A leucine sits exposed on a helix of our target, in the middle of a hydrophobic patch rimmed with lysines. The target is an archaeal tyrosine specific protein phosphatases domain-containing protein, and facing it is a helical minibinder of 75 residues.

Here is the target: MKMLKPERFSDVDEALCRSALPLTPEEIDFLHSHGVKSIVSMESMPREAFERAKHLGIKVFSFPHVTSDSLPTEKEAKHFFQIIQLTKKSKGKVLVHCNMGRQRTGLMVAVYLTAKGENPLRAYQLAGTAEVEVKAPLAKNSKTLRSMFKEISAAIKMKKTLKPPAKKNATPKRRRLK

And here is the starting binder: NEEEALKSWYEYYKDDDDEFIAMLYSLDYLEYLAKKDKEKAKELREKLIKRFKDSELFSVFEEILEEIEEKAKEQ

Backbone model:
Amino acid sequence: MKMLKPERFSDVDEALCRSALPLTPEEIDFLHSHGVKSIVSMESMPREAFERAKHLGIKVFSFPHVTSDSLPTEKEAKHFFQIIQLTKKSKGKVLVHCNMGRQRTGLMVAVYLTAKGENPLRAYQLAGTAEVEVKAPLAKNSKTLRSMFKEISAAIKMKKTLKPPAKKNATPKRRRLK
Amino acid sequence: NEEEALKSWYEYYKDDDDEFIAMLYSLDYLEYLAKKDKEKAKELREKLIKRFKDSELFSVFEEILEEIEEKAKEQ
Repeated sequence: MKMLKPERFSDVDEALCRSALPLTPEEIDFLHSHGVKSIVSMESMPREAFERAKHLGIKVFSFPHVTSDSLPTEKEAKHFFQIIQLTKKSKGKVLVHCNMGRQRTGLMVAVYLTAKGENPLRAYQLAGTAEVEVKAPLAKNSKTLRSMFKEISAAIKMKKTLKPPAKKNATPKRRRLK
Repeated sequence: NEEEALKSWYEYYKDDDDEFIAMLYSLDYLEYLAKKDKEKAKELREKLIKRFKDSELFSVFEEILEEIEEKAKEQ
């Protein structure tokens, strides 16, 4: 049987792919065969697709507050990057999707590409469908997004043959000015 | 040596405010123990499940714990 992909399915890179809302168990089977181990959902999948994902051990993460015309919060962006990096450590890919696979999905793809070091305008263009309102915020916050992603990535790749500091600095008691 | 370094990083970060960082250093030490000392690995795995079971990242974290255990049994 030929496996049907979710609509507008494409790879972003080796760790992330994108699509419209997966609708059927067959589309979930495609995602699983493609190496997807985690799904970031900005729109709830139909019951049959969701249950198939759970049956296959695909982890589903709900991001219900992401909007198409503004950046995700720092907490949401960090969570998204953590899911991507942990899933990659598990040799899996993350699917990010909304309803149509365009605006909210394009936003998150643009955020990811910017965080990875892509020029923000280029990241916006590569995302294809992010709303124009996110262009300036993406550029303005690119250093923060890149720093956040580098910190998460470095923690995964840190060489552990060196000892940490003997202990964390004791917090000195501050004297209050009168 | 490698065990002492990995244990030291685990001990330094295991209770860190950044749950993700605590998870990562715990996994590195567990992966080492799974190959070298099954009893310690089992004890640590149980601690990690208890420590992180309420985390938003737990489902992926738990899958990595299972992969570490399976990989160690193949050797």

Nobody has measured binding here; every structure and outcome comes from a prediction model.

That leucine is the target's L86, and the binder surrounds it with F20, L57, V60 and I64. Each trial makes replacements in the baseline, our best binder so far.

We begin with A5→S and E67→N. A5 grazes target T161 and L162, while E67 forms a salt bridge with target K37 and a hydrogen bond with S90. The pair comes out behind in the prediction. The binder cannot be placed reliably, so contacts offer no explanation.

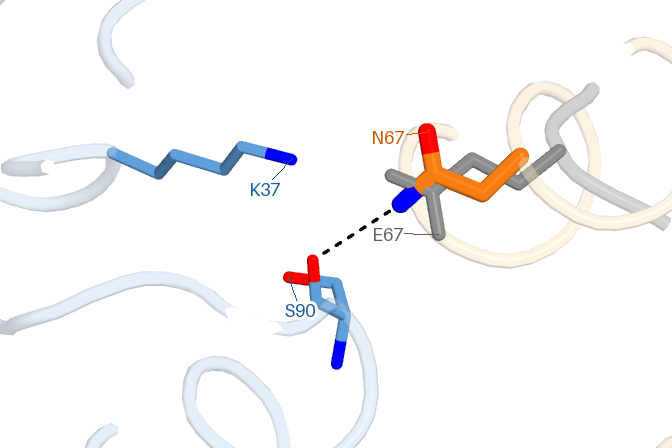
Here is E67→N near target K37 and S90, with the old side chain gray, the new one orange and the target's residues blue. Each close-up shows one of several predicted models, with close polar atoms joined by dashes; some don't hold up in repeat predictions, and the text doesn't count them.

Next come L24→M and V60→I. L24, on helix 2, rests against target A155 and I156; V60, on helix 4, meets target K59, F61 and L86. Predicted affinity is far higher, and this becomes the baseline. Methionine adds target L86, and isoleucine trades K59 for I83. Both plausibly fill the hydrophobic patch better, though we cannot divide the credit.

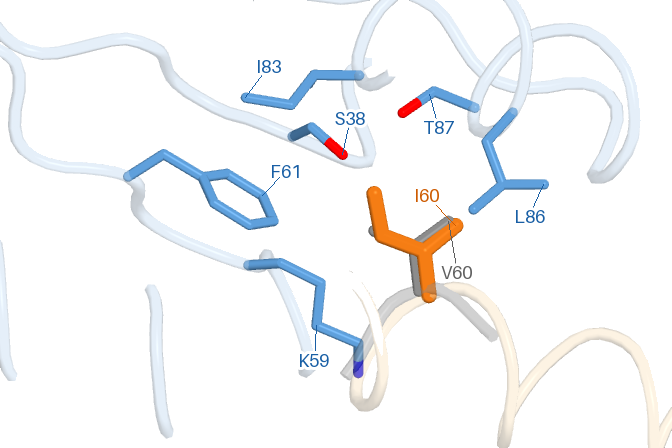
V60→I is shown among target K59, F61, I83 and L86.

What about E67→A, which removes the side chain that pairs with target K37 and S90? Predicted affinity is about the same, and we keep the baseline. Alanine makes no lasting contact, which suggests the glutamate's bonds bring little net benefit.

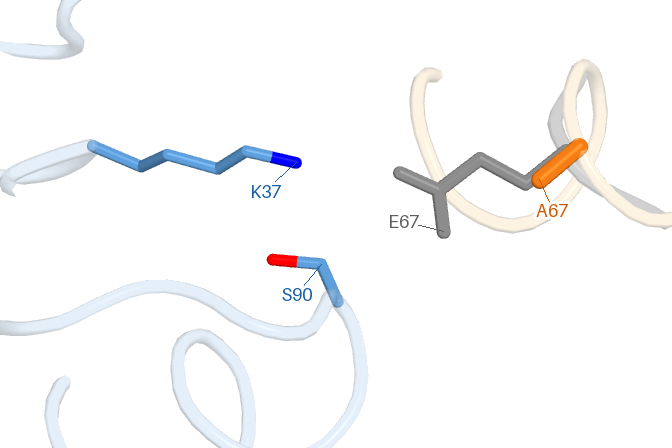
E67→A appears beside target K37 and S90.

Now take that glutamate, still bonded to target K37 and S90, and try E67→Q. This is predicted to stabilize the complex greatly, and we carry it forward. Glutamine lies against target S90 and hydrogen bonds to its backbone. An amide can donate a hydrogen bond where a carboxylate cannot, which may be the advantage.

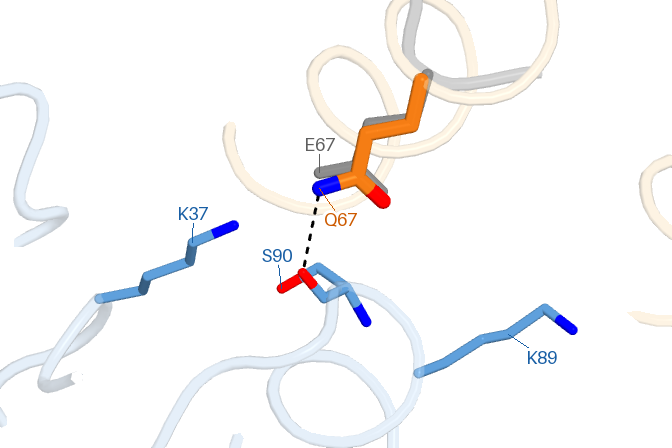
E67→Q is drawn with target K37, K89 and S90.

Our next trial pairs S8→D with F20→Q. S8 touches target P164, and F20 nestles among target Q82, L86, I152, A155 and I156. The result is far inferior by the score. Aspartate gains a salt bridge to target K163, but glutamine retains only Q82. Lost hydrophobic packing is the likely cost, though neither replacement is tested alone.

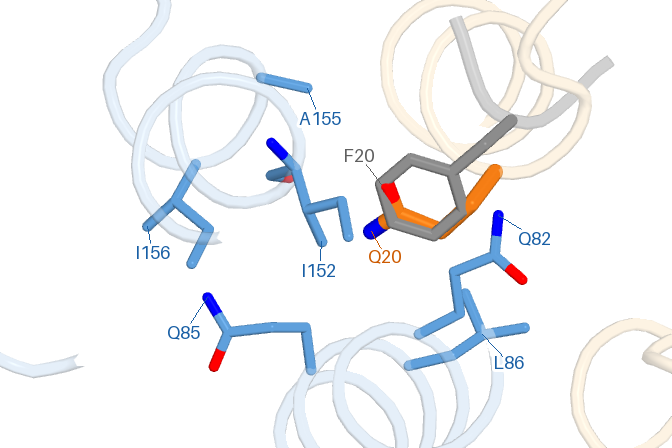
F20→Q faces target Q82, L86, I152, A155 and I156.

Q67→N shortens the side chain that bonds to the backbone of target S90. Predicted affinity is lower. Asparagine only brushes S90, so the amide apparently needs glutamine's reach.

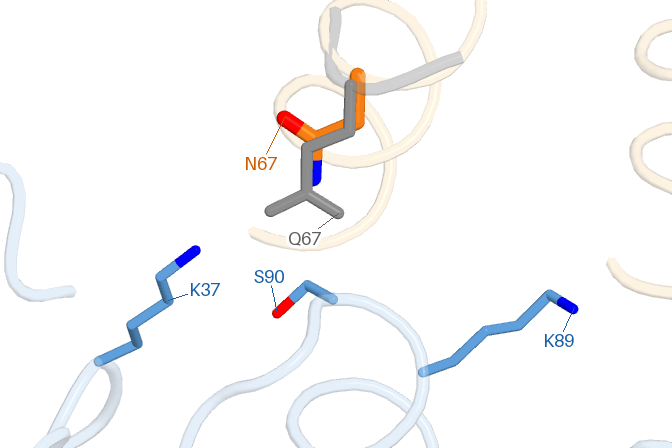
We see Q67→N near target K37, K89 and S90.

S59→P changes a helix 4 residue lying against target K59. The prediction is essentially level, and serine stays. Proline keeps that contact, so its rigid ring seems tolerated here.

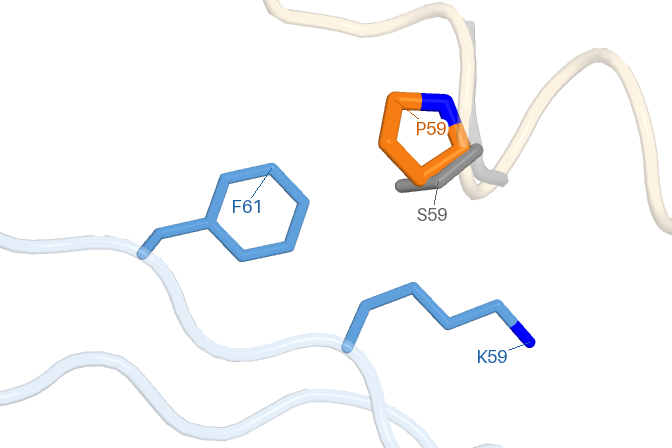
S59→P sits beside target K59 and F61.

Consider Y12→I with I64→E. Y12 lies along target P165 and K168, and I64 covers target L86, K89 and S90. Together they are expected to hurt badly. No dependable bound structure emerges. A charge beside the target's leucine could be costly, but so could losing the tyrosine ring.

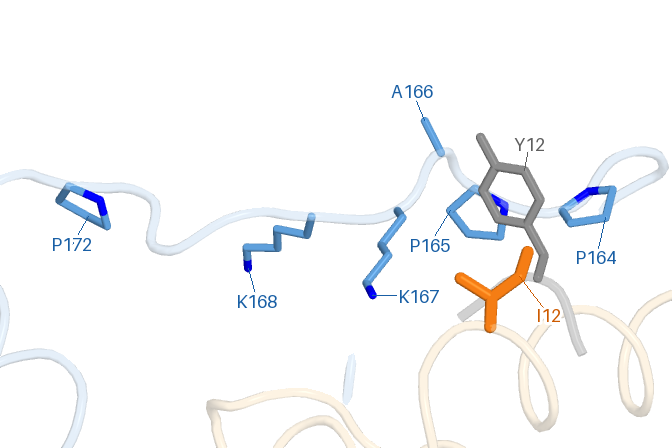
Y12→I is shown along target P164 through K168.

We move to E2→V and E56→L. E2 has no lasting partner, while E56, in a loop, touches and hydrogen bonds to target H79. The score hardly moves, and the baseline stands. Valine finds no partner either, and leucine still leans on H79, suggesting that the hydrogen bond is dispensable.

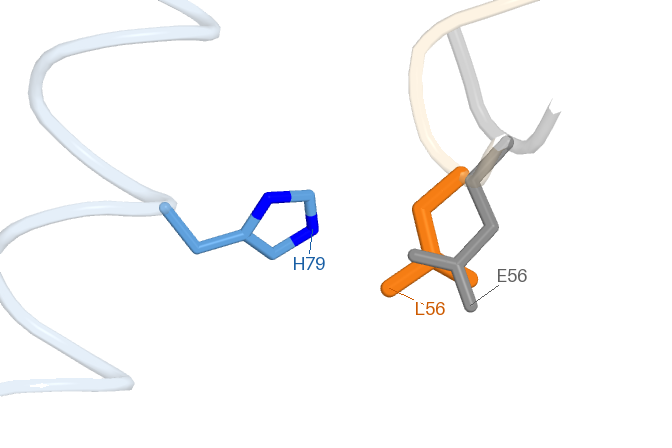
E56→L appears with target H79.

Now we combine E56→D and Q67→Y, changing the residues bonded to target H79 and the S90 backbone, respectively. This design comes out far behind in the prediction. Aspartate only skims target F61 and H79, and tyrosine shifts to target K91. Losing the S90 bond probably contributes, as it seems to with asparagine.

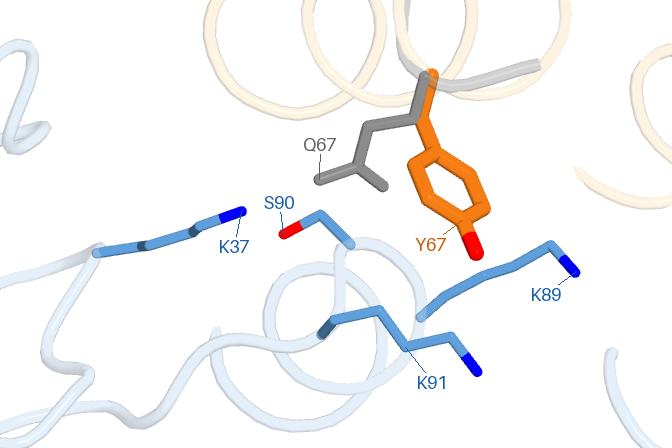
Q67→Y is drawn with target K37, K89, S90 and K91.

Then we have Y12→K and L27→I. Y12 contacts target P165 and K168, and L27 rests on target K89. Predicted affinity is little changed, so neither is kept. Lysine holds the tyrosine's partners and adds target K167, while isoleucine scarcely reaches K89. Lysine's long carbon chain may stand in for the ring.

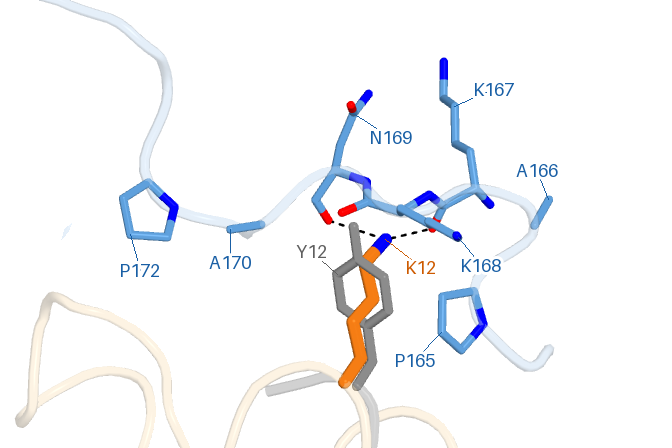
Y12→K lies alongside target P165, K167 and K168.

Try A5→F with D18→Y. A5 touches target L162, and D18 forms a salt bridge with target K78. By the score it is roughly a tie, and the baseline stays. Phenylalanine remains on L162, and tyrosine meets target E151, perhaps offsetting the lost salt bridge.

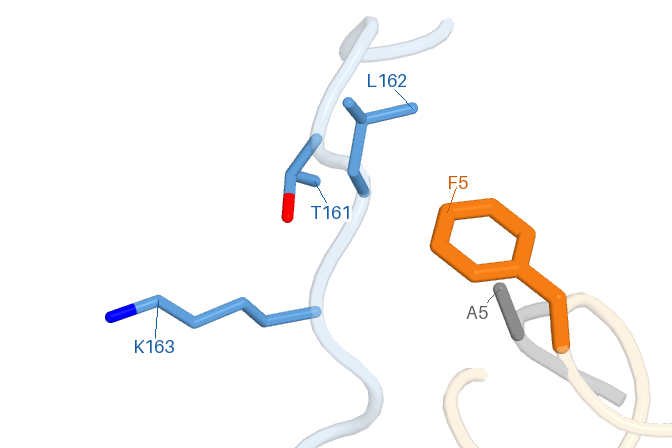
A5→F is shown by target T161, L162 and K163.

I60→N, on its own, changes the residue seated against target F61, I83 and L86. It is predicted to destabilize the complex severely. There is no trustworthy pose to inspect, but an amide in this nonpolar pocket would probably shed water without finding hydrogen bond partners.

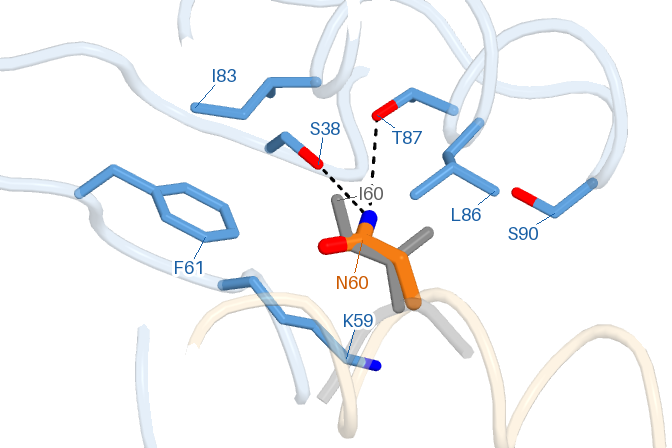
I60→N appears among target F61, I83 and L86.

Next are D17→I and L27→A. D17, in a loop, has no regular contact with the target; L27 leans on target K89. The pair is inferior by the score. Isoleucine is also unengaged, and alanine hardly meets K89. Since L27→I loosens that contact too without evident cost, the contacts don't settle the cause.

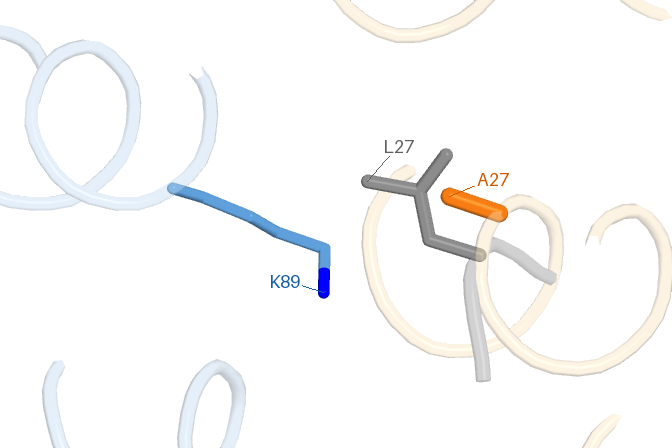
L27→A is drawn opposite target K89.

Now for W9→L and Y25→A. W9 lies on target K163 and P165 and hydrogen bonds to the K163 backbone; Y25 has no consistent contact in this baseline. The pair comes out ahead in the prediction and becomes our baseline. Leucine gives up the bond but touches target M158, K163, P164 and P165, and alanine also meets M158. Binder Y13 picks up target P165, and binder D28 bonds to the backbone of target K159. The smaller side chains may together let this stretch of target settle closer.

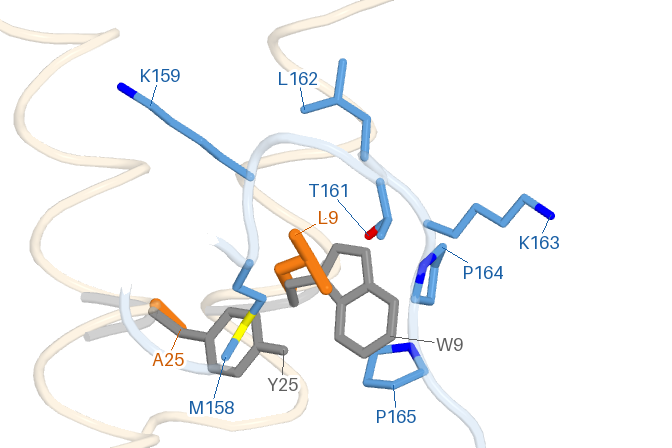
W9→L and Y25→A are shown with target M158, K159, K163, P164 and P165.

We turn to D16→R with F20→Q. D16 is a loop residue without a stable partner, and F20 still contacts target Q82, L86, I152, A155 and I156. Predicted affinity is much lower. Arginine makes no lasting contact, glutamine loses A155 and I156, and binder M24 slips off target L86. Both trials containing F20→Q fall sharply, which points toward the missing ring.

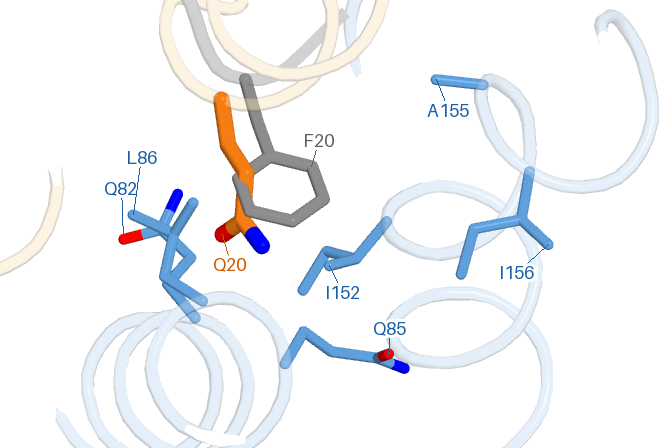
F20→Q is seen against target Q82, L86, I152, A155 and I156.

Take Y13→F and I60→L. Y13 touches target M158 and P165, and I60 sits against target F61, I83 and L86. These replacements are expected to hurt. Both new residues keep those partners, and phenylalanine adds target P164, but binder L27, L57 and E63 lose packing with target K89, I83 and K37, respectively. Leucine's different branching might shift the fit, though the lost tyrosine hydroxyl could also matter.

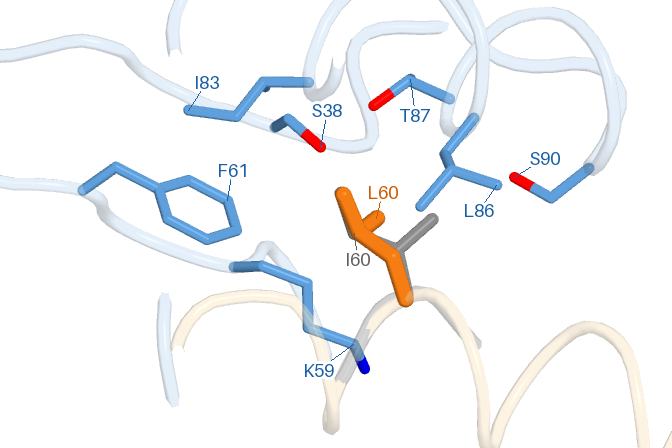
I60→L is drawn among target F61, I83 and L86.

Our best design therefore carries W9→L, L24→M, Y25→A, V60→I and E67→Q. Its predicted affinity is far higher than the starting binder's, and its interface is modelled with confidence.

Here is its sequence: NEEEALKSLYEYYKDDDDEFIAMMASLDYLEYLAKKDKEKAKELREKLIKRFKDSELFSIFEEILEQIEEKAKEQ

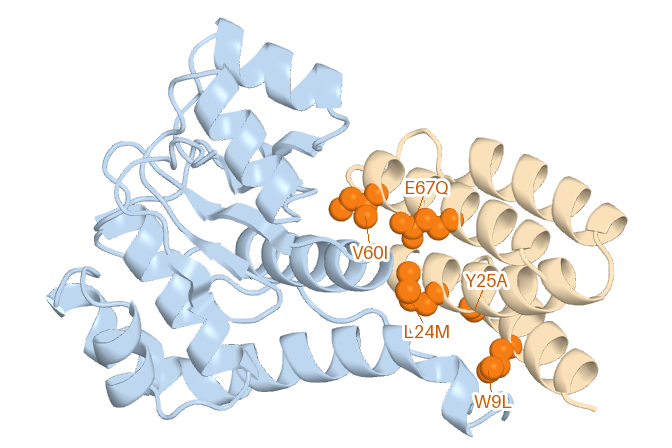
The whole final complex shows the target in pale blue, the binder in pale orange and the changed side chains as orange spheres.

So what does this target want? The predictions favor hydrophobic cover around its L86, supplied by binder F20, M24, L57, I60 and I64, especially a ring at 20 and isoleucine at 60. At binder position 67 they favor glutamine, a neutral amide long enough to reach the backbone of target S90. Toward target M158 through P165, they favor leucine at binder position 9 together with alanine at 25, in place of large aromatics.

The predictions argue against polar side chains in the core, most directly at binder position 60 and, from paired replacements, at 20 and 64. They also discourage asparagine, and probably tyrosine, at 67. And although the target's lysines invite salt bridges, the modelled gains go with close nonpolar packing and well-placed hydrogen bonds to its backbone.